# Comparing nanobody variants against an Mth938-like protein

The target was an Mth938-like domain-containing protein from Archaeoglobales.

Target sequence: MRVESYSFGRIKINGKVYTNDVVVSQDRVINSSWWRKEGHNVHLEDIHEILNAKPEVVVFGTGSSGLMKVSKAVIDELKQRGIEVIQQPTSQAVQTFNRLVEEGKKVVLAAHLTC

Starting nanobody, numbered sequentially along the chain: EVQLLESGGGEVQPGGSLRLSCAASGFTFSDAILSWYRQAPGKQREWVSTIFFDGETAYAESVKGRFTISRDNAKNTLYLQMSSLRAEDTAVYYCAAVTLEYLRQGYGHPSRPQYWGQGTLVTVKP

Predicted starting complex, target first:
């Protein structure tokens, strides 16, 4: 998987454009419509698909303005499972994801596409 | 008071063209992400196209190459130019919007619009 471009509200992955928040692994788009009850807060109930992928690294794209926050409970849960957590504005997060995929890592990008 | 008022629907033969308009008021149009949706009888409403405030566009695969979304910020109007129309394009077409302010609050999404129009019927005769 490769993120080819990102801009506000739009992400292109392997030739396909998505306009919803996404969860994507090194191998596939896991969720092309990642929805959270609190749009700028990631809670434990929002990460089941991330946990099921059993990645080495999760990269959270926090939006173009970095307004999405990852709760302490999520960070603690991921750390307890030995999963590295990276949080970056989405433009930077997509570059980090592509680099980790090229390095052969098991990585998930959970990307907020707007603010 | 926000209003989205669609017009331009009607009956058309297969292969024909129609231009839909959506007149908007009650919000800062230039700061909105604008979309068209459609709902055929007995079907779920489906996304058709979106235009962002920077002018970039996205289309559903079923309409790529046949439909063109555009906006005129001076007239507060969203358009959908439909061509090469087919029977499966028969639906009520809805204008939809989500404002940047709403997105900053963390509730809105291009696929989860804040405001909806009443719809305009497009019928492509068999």
């Amino acid at each position: 998987m490769r993120v080819e471009s990102y801009s506000f509200g739009r992400i292109k992955i392997n030739g396909k454009v998505y306009t919803n928040d996404v969860v994507v692994s090194q191998d596939r788009v896991i969720n092309s419509s990642w929805w959270r009850k609190e749009g700028h807060n990631v809670h434990l109930e929002d990460i089941h698909e991330i946990l099921n992928a059993k990645p080495e690294v999760v990269v959270f794209g926090t939006g173009s303005s970095g307004l999405m926050k990852v709760s302490k409970a999520v960070i603690d849960e991921l750390k307890q499972r030995g999963i590295e957590v990276i949080q970056q504005p989405t433009s930077q997060a997509v570059q980090t994801f592509n680099r980790l995929v090229e390095e052969g890592k098991k990585v998930v990008l959970a990307a907020h596409l707007t603010c | 008071e926000v209003q989205l008022l669609e017009s331009g629907g009607g009956e058309v033969q297969p292969g024909g063209s129609l231009r839909l308009s959506c007149a908007a008021s009650g919000f800062t149009f230039s700061d909105a992400i604008l979309s068209w949706y459609r709902q055929a009888p007995g079907k779920q409403r489906e996304w058709v196209s979106t235009i962002f405030f920077d002018g970039e566009t996205a289309y559903a695969e079923s309409v790529k190459g046949r439909f063109t979304i555009s906006r005129d910020n001076a007239k507060n109007t969203l358009y959908l130019q439909m061509s090469s129309l087919r029977a499966e394009d028969t639906a009520v077409y809805y204008c939809a919007a989500v404002t940047l302010e709403y997105l900053r609050q963390g509730y809105g999404h291009p696929s989860r619009p804040q405001y909806w129009g009443q719809g305009t019927l497009v019928t492509v005769k068999p």

All structures and binding effects described here were predicted by computation, and none was measured.

## Leu103Tyr

The first candidate placed tyrosine at position 103 in the binder's CDR3, where leucine had rested against target Phe8. Versus the starting design, the Leu103Tyr variant was predicted to be a far weaker binder. No reliable bound arrangement emerged, so its contacts were unknown, but the large phenol ring may have crowded a space suited to leucine. The starting design remained the current lead.

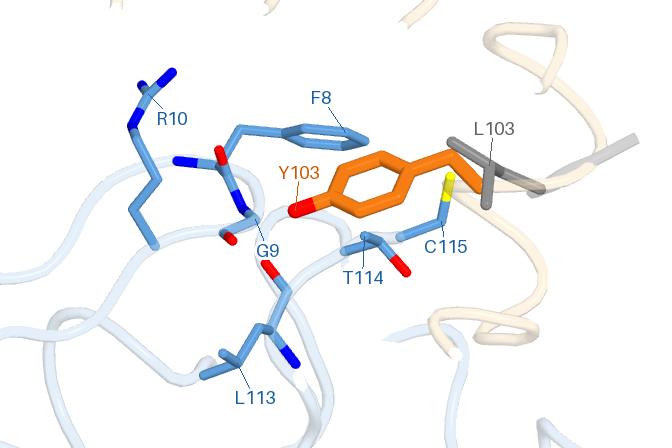
Leu103Tyr overlaid on the earlier pose, with the old side chain gray, the new one orange and target residues, including Phe8, Thr114 and Cys115, blue. Here and below, any dashes link polar atoms that lie close in one sampled model; the discussion ignores those that don't recur across predictions.

## Leu103Phe

The same leucine beside target Phe8 next became phenylalanine. Relative to the current lead, Leu103Phe weakened the modelled interaction and was dropped. Its placement was also uncertain. Phenylalanine lacks tyrosine's hydroxyl, so the ring itself was probably a poor fit, with the hydroxyl adding to the penalty.

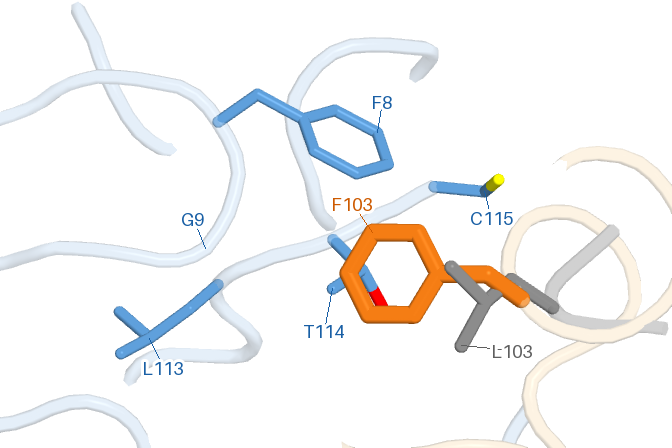
Leu103Phe overlaid on the earlier pose, near target Phe8, Thr114 and Cys115.

## Arg112His

Arg112 in CDR3, which lay against target Trp35, was changed to histidine. With Arg112His installed, the nanobody was expected to bind about equally well, and the lead stayed unchanged. Histidine only grazed Trp35, suggesting that arginine's fuller contact contributed little.

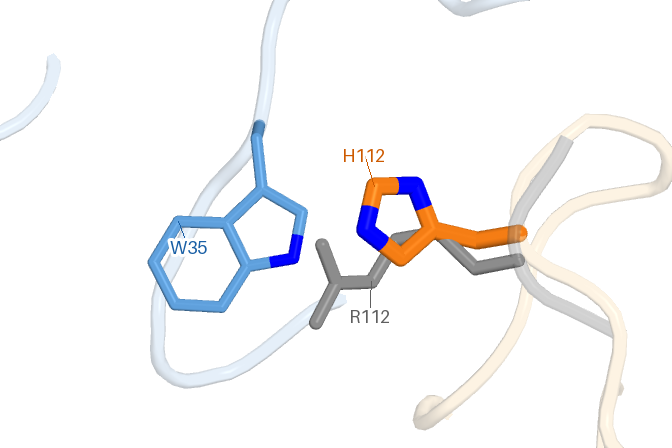
Arg112His beside target Trp35.

## Arg112Asn

Another candidate exchanged that arginine on target Trp35 for the small, polar asparagine. Versus the current lead, the Arg112Asn variant was predicted to be an equally good binder and was not adopted. Asparagine made no lasting contact with the target, so neither length nor positive charge appeared necessary here.

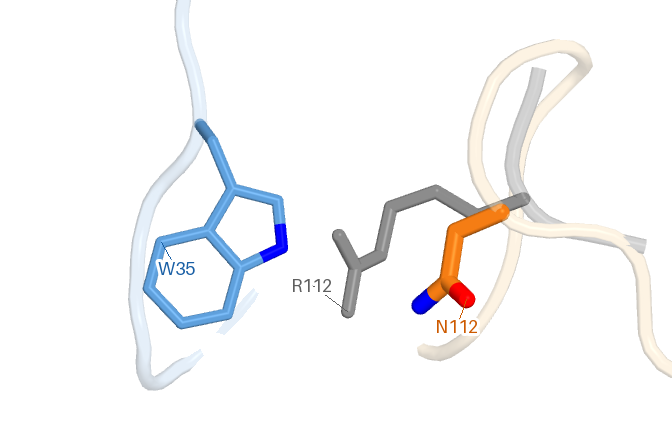
Arg112Asn with target Trp35.

## Ser111Met

Ser111 in CDR3, a hydrogen-bond partner of target Asn20, became methionine. Relative to the current lead, Ser111Met made the computed interaction weaker, so serine stayed. The complex was too uncertain to explain why. Methionine could not have reproduced serine's hydroxyl bond, although fitting its long side chain into this version of the loop may also have been difficult.

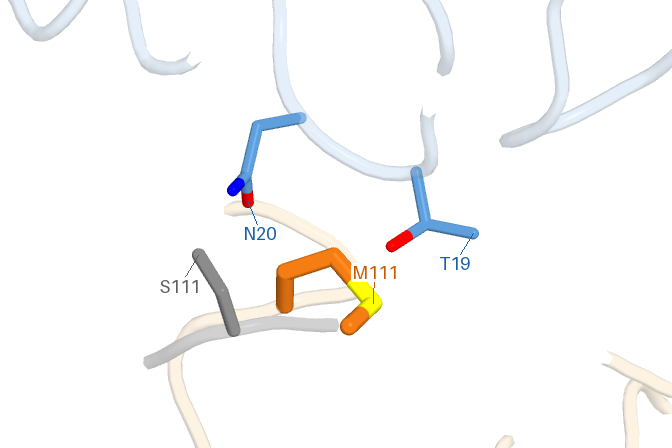
Ser111Met overlaid on the earlier pose, near target Thr19 and Asn20.

## Gly106Pro

Proline replaced Gly106 in CDR3, whose backbone had hydrogen-bonded to that of target Gly39. With Gly106Pro installed, the nanobody was predicted to be an inferior binder and was set aside. It had no dependable position on the target. Proline lacks an amide hydrogen and restricts backbone angles, either of which could have disturbed this close approach.

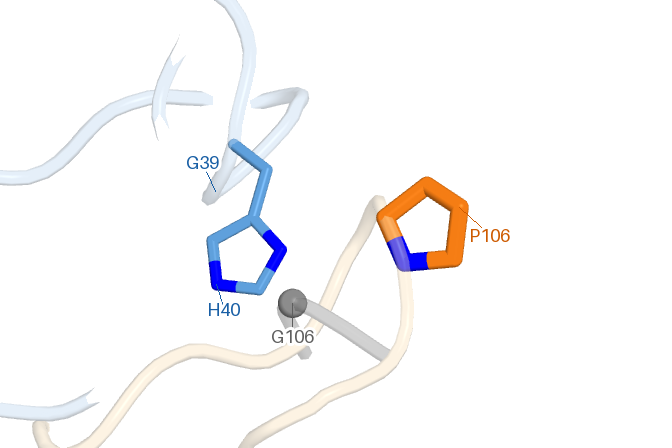
Gly106Pro overlaid on the earlier pose, near target Gly39 and His40.

## Phe52Trp

In CDR2, Phe52 sat against target Gly9 and Arg10 and was changed to tryptophan. Relative to the current lead, Phe52Trp weakened predicted binding, and phenylalanine was retained. The new contacts could not be assigned with confidence. A surface that accommodated a flat phenyl ring may have had too little room for the wider indole.

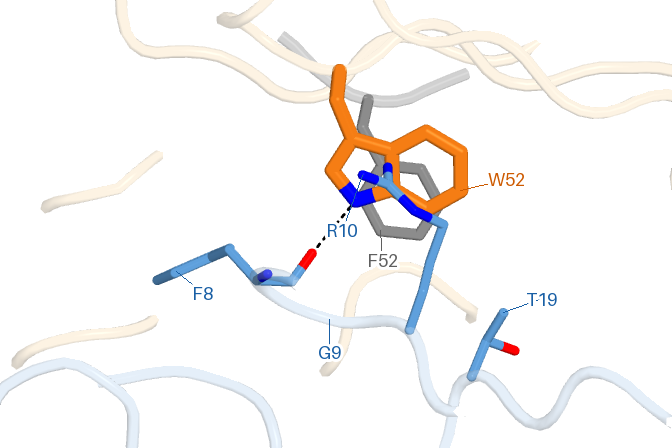
Phe52Trp with target Phe8, Gly9, Arg10 and Thr19.

## Glu56Gly

Glu56 in CDR2 leaned on target Arg10, and changing it to glycine removed its side chain. Versus the current lead, the Glu56Gly variant was predicted to be a far stronger binder, and it became the new lead.

Gly56 scarcely reached Arg10, so the contacts did not explain the gain. Despite its charge, Glu56 had not formed a salt bridge with Arg10, a role that belonged to binder Asp54. Glycine may have eased the CDR2 turn or relieved crowding around that pair.

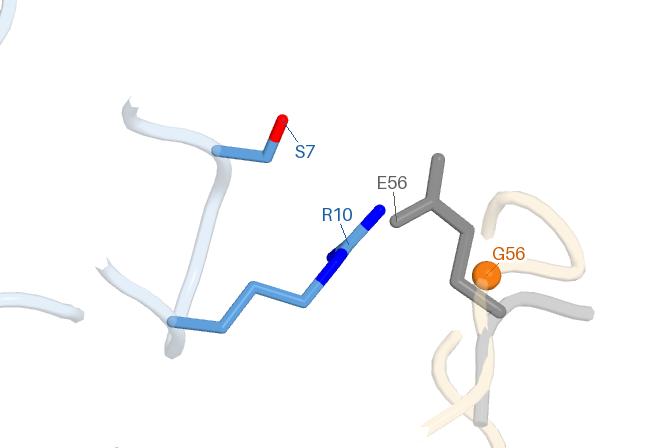
Glu56Gly with target Ser7 and Arg10.

## Arg112His on the Glu56Gly background

With Gly56 carried forward, histidine again replaced the CDR3 arginine that rested on target Trp35. Bearing Arg112His, the nanobody was expected to be an equivalent binder, and the lead stood. Histidine once more only brushed Trp35. The backbone bond between binder Gly106 and target Gly39, absent from the current lead's model, reappeared without evident benefit.

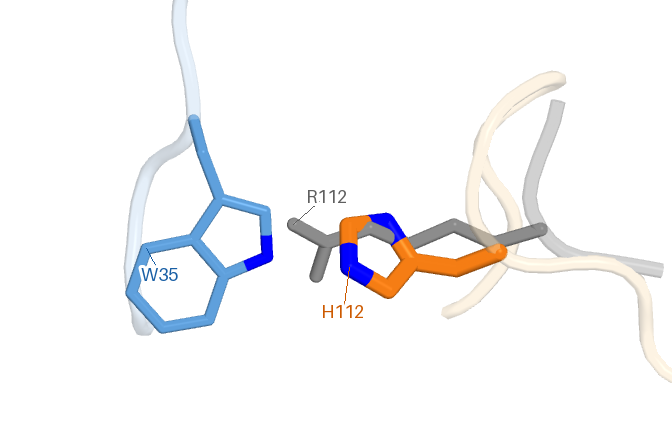
Arg112His shown with target Trp35.

## Arg112Val

The short, branched valine was then substituted for Arg112 at its contact with target Trp35. Relative to the current lead, Arg112Val made the modelled interaction neither stronger nor weaker and was not kept. Valine had no persistent target contact, while binder Gly106 again bonded to target Gly39. Tolerance of histidine, asparagine and valine suggested that position 112 was peripheral.

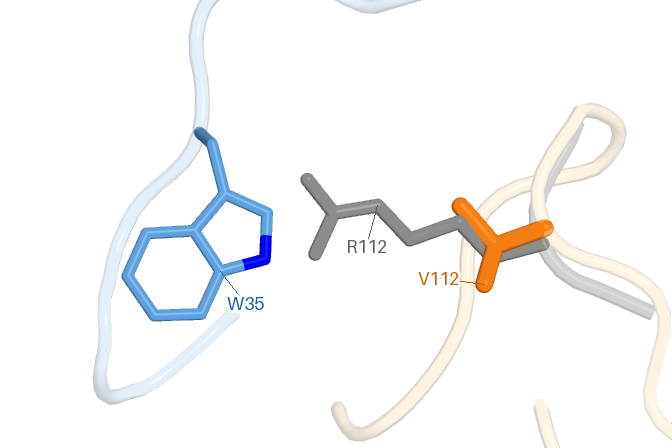
Arg112Val with target Trp35.

## Arg104Ile

Arg104 in CDR3, which touched target Cys115, became isoleucine. Versus the current lead, the Arg104Ile variant was computed to bind about as well, so arginine stayed. Isoleucine preserved the Cys115 contact, and its backbone formed a hydrogen bond to target His40. A hydrocarbon side chain apparently served as well as a charged one.

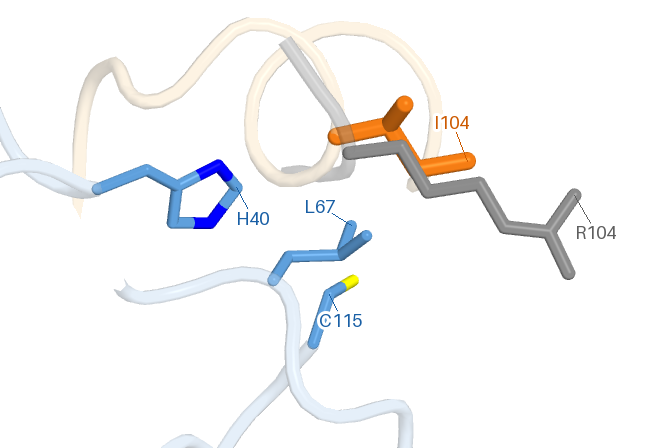
Arg104Ile with target His40, Leu67 and Cys115.

## Phe53Asp

Aspartate replaced Phe53 in CDR2, whose ring had lain against target Phe8. With Phe53Asp installed, the nanobody was predicted to be an inferior binder, and the change was discarded. Aspartate made only marginal contact with Phe8. A short, charged group that prefers water was probably a poor partner for this nonpolar ring.

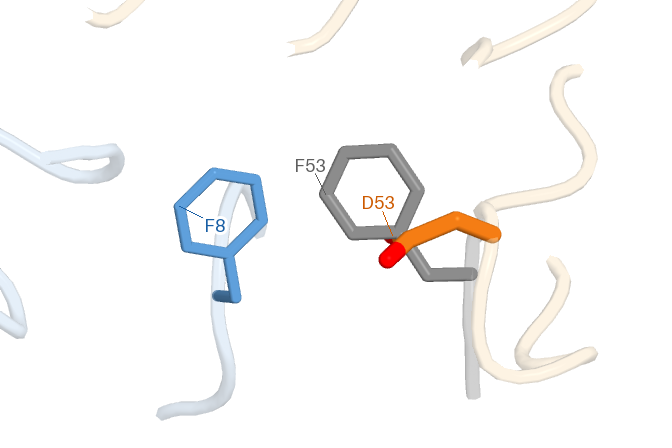
Phe53Asp beside target Phe8.

## Leu103Tyr on the Glu56Gly background

Tyrosine was tried again in place of Leu103, the CDR3 neighbour of target Phe8, now with Gly56 present. Relative to the current lead, Leu103Tyr made the predicted interaction far weaker, and leucine was kept. Again, no trustworthy complex emerged. The repeated result suggested a local limit on size or shape that the CDR2 change had not lifted.

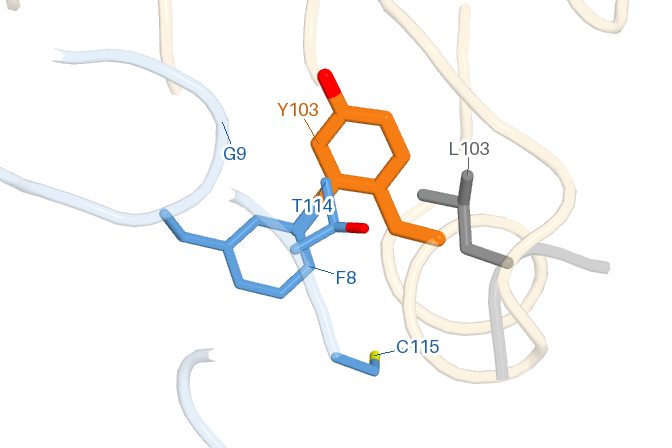
Leu103Tyr with target Phe8, Gly9, Thr114 and Cys115.

## Phe53Met

This candidate put methionine at position 53 of CDR2, where phenylalanine met target Phe8. Versus the current lead, the Phe53Met variant was predicted to be the stronger binder, and the change was carried forward with Glu56Gly.

Methionine still nestled against Phe8, and the backbone bond from binder Gly106 to target Gly39 returned. That bond had also returned in neutral candidates, so it was unlikely to be the whole explanation. Methionine retained the nonpolar character that aspartate lacked, and its flexible chain may have fitted Phe8 better than a rigid ring.

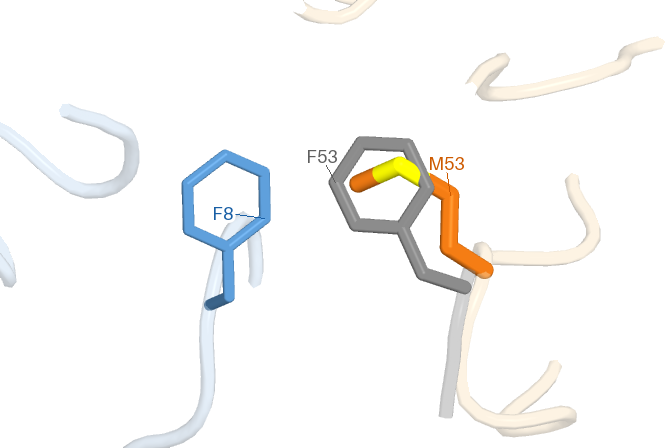
Phe53Met beside target Phe8.

## Pro110Gln

Pro110 in CDR3, which sat against target Thr114, was changed to glutamine. With Pro110Gln installed, the nanobody was expected to be a superior binder, and it took over as the current lead.

Glutamine hydrogen-bonded to the backbone of target Gly9 and Thr19 and lay against Thr19. The binder's framework residue Trp47 also came into contact with Thr19, while binder Ser111 lost its side-chain bond to target Asn20 and held that residue through its backbone. The gain plausibly came from glutamine's amide reaching backbone groups with which proline's ring could not bond.

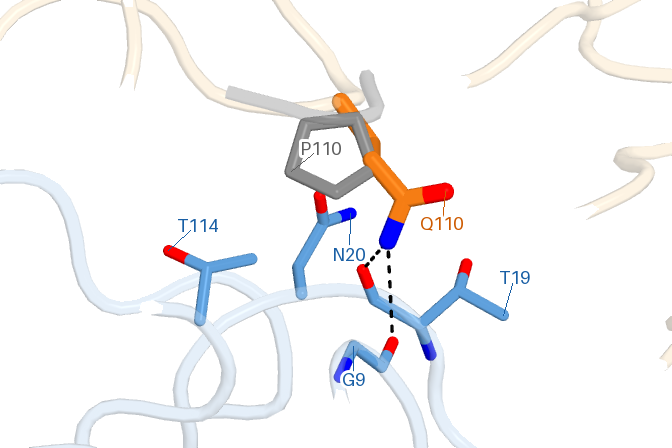
Pro110Gln with target Gly9, Thr19, Asn20 and Thr114.

## Ser111Leu

Leucine replaced Ser111 in CDR3, now linked to target Asn20 through its backbone. Relative to the current lead, Ser111Leu left predicted binding about the same and was not adopted.

The backbone bond survived, but surrounding contacts shifted. The backbone of binder Gly108 bonded to target Thr114, and binder His109 gained hydrogen bonds with the backbone of target Asp21 and Arg36. Binder Trp47 and Gln110 lost their packing against target Thr19, as did binder Arg112 against target Trp35. These effects may have cancelled. Unlike the earlier methionine, leucine entered a loop that no longer used serine's hydroxyl at Asn20, which could explain the tolerance, although both residue and background differed.

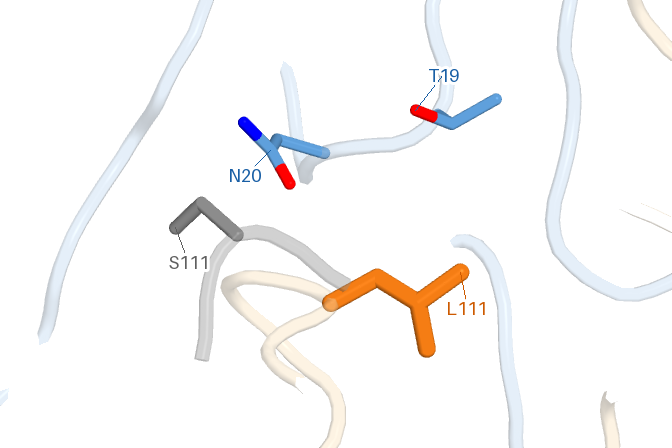
Ser111Leu near target Thr19 and Asn20, with the previous binder overlaid on the new pose.

## Ile33Val

Ile33 in CDR1, another partner of target Phe8, was shortened to valine. Versus the current lead, the Ile33Val variant was modelled as an equally good binder, and isoleucine stayed. Valine only skimmed Phe8, and binder Gln110 no longer rested on target Thr19. Neither packing contact therefore seemed essential.

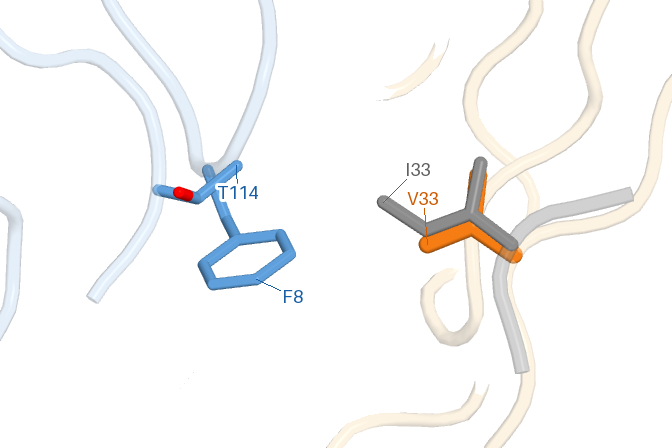
Ile33Val with target Phe8 and Thr114.

## Gln105Leu

Gln105 in CDR3, which made only glancing contact with target His40, became leucine. With Gln105Leu installed, the nanobody was predicted to be an equivalent binder, leaving the lead unchanged. Leucine's contact with His40 was just as faint, so this side chain probably lay too far out for its polarity to matter.

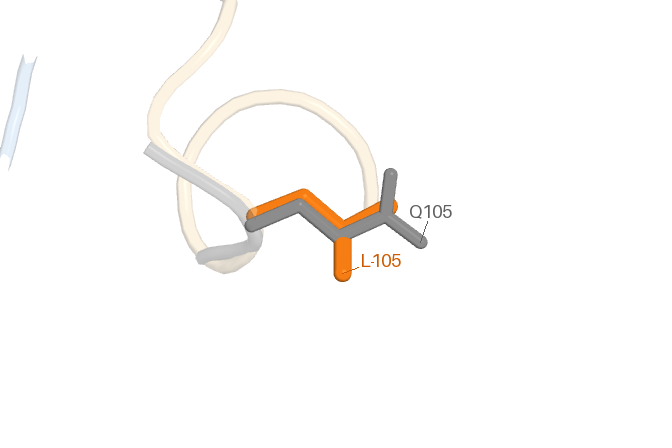
Gln105Leu, with no target residue near enough to be drawn.

## Glu56Gly + Phe53Met + Pro110Gln

The best design in the series combined Glu56Gly + Phe53Met + Pro110Gln. It was predicted to bind far better than the starting nanobody, and its interface was modelled with confidence.

Final sequence: EVQLLESGGGEVQPGGSLRLSCAASGFTFSDAILSWYRQAPGKQREWVSTIFMDGGTAYAESVKGRFTISRDNAKNTLYLQMSSLRAEDTAVYYCAAVTLEYLRQGYGHQSRPQYWGQGTLVTVKP

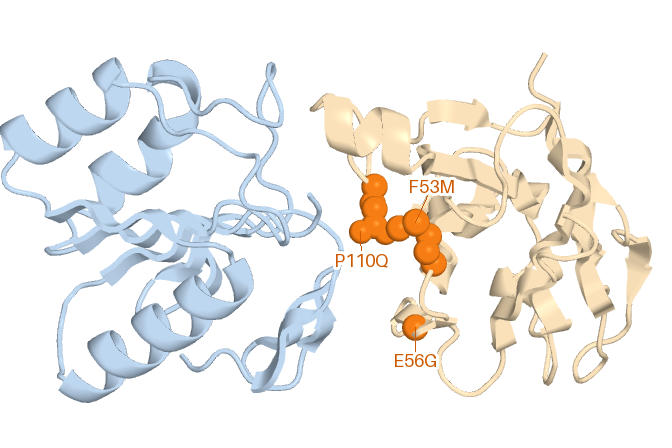
The whole final complex, with the target pale blue, the binder pale orange and the side chains that differ from the start as orange spheres.

## What the predictions favored against this target

The predictions favored nonpolar side chains of moderate size around target Phe8, supplied by binder Ile33, Met53 and Leu103. Position 103, which also touched target Thr114, preferred leucine to either aromatic replacement. Position 53 preferred methionine to phenylalanine, and phenylalanine to aspartate, while position 33 accepted valine. Nearby, binder Phe52 covered target Gly9 and Arg10, and binder Asp54 formed a salt bridge with Arg10, although that aspartate was never varied. Glycine was strongly favored over glutamate at binder position 56.

The polar side of the modelled interface relied heavily on backbone groups. Binder Gln110 bonded to the main chain of target Gly9 and Thr19, and the backbones of binder Arg104, Gly106 and Ser111 engaged target His40, Gly39 and Asn20, respectively. Binder His109, also never varied, bonded to Asn20 as well. Binder positions 104, 105 and 112 tolerated the replacements tried, whereas position 111 accepted leucine in the Gln110 lead but disfavored methionine in the starting design.

Overall, the predictions favored a binder that fitted snugly around target Phe8 and met the target's exposed backbone with hydrogen bonds, while avoiding aromatic rings at its own position 103, tryptophan at 52, aspartate at 53 and proline at 106.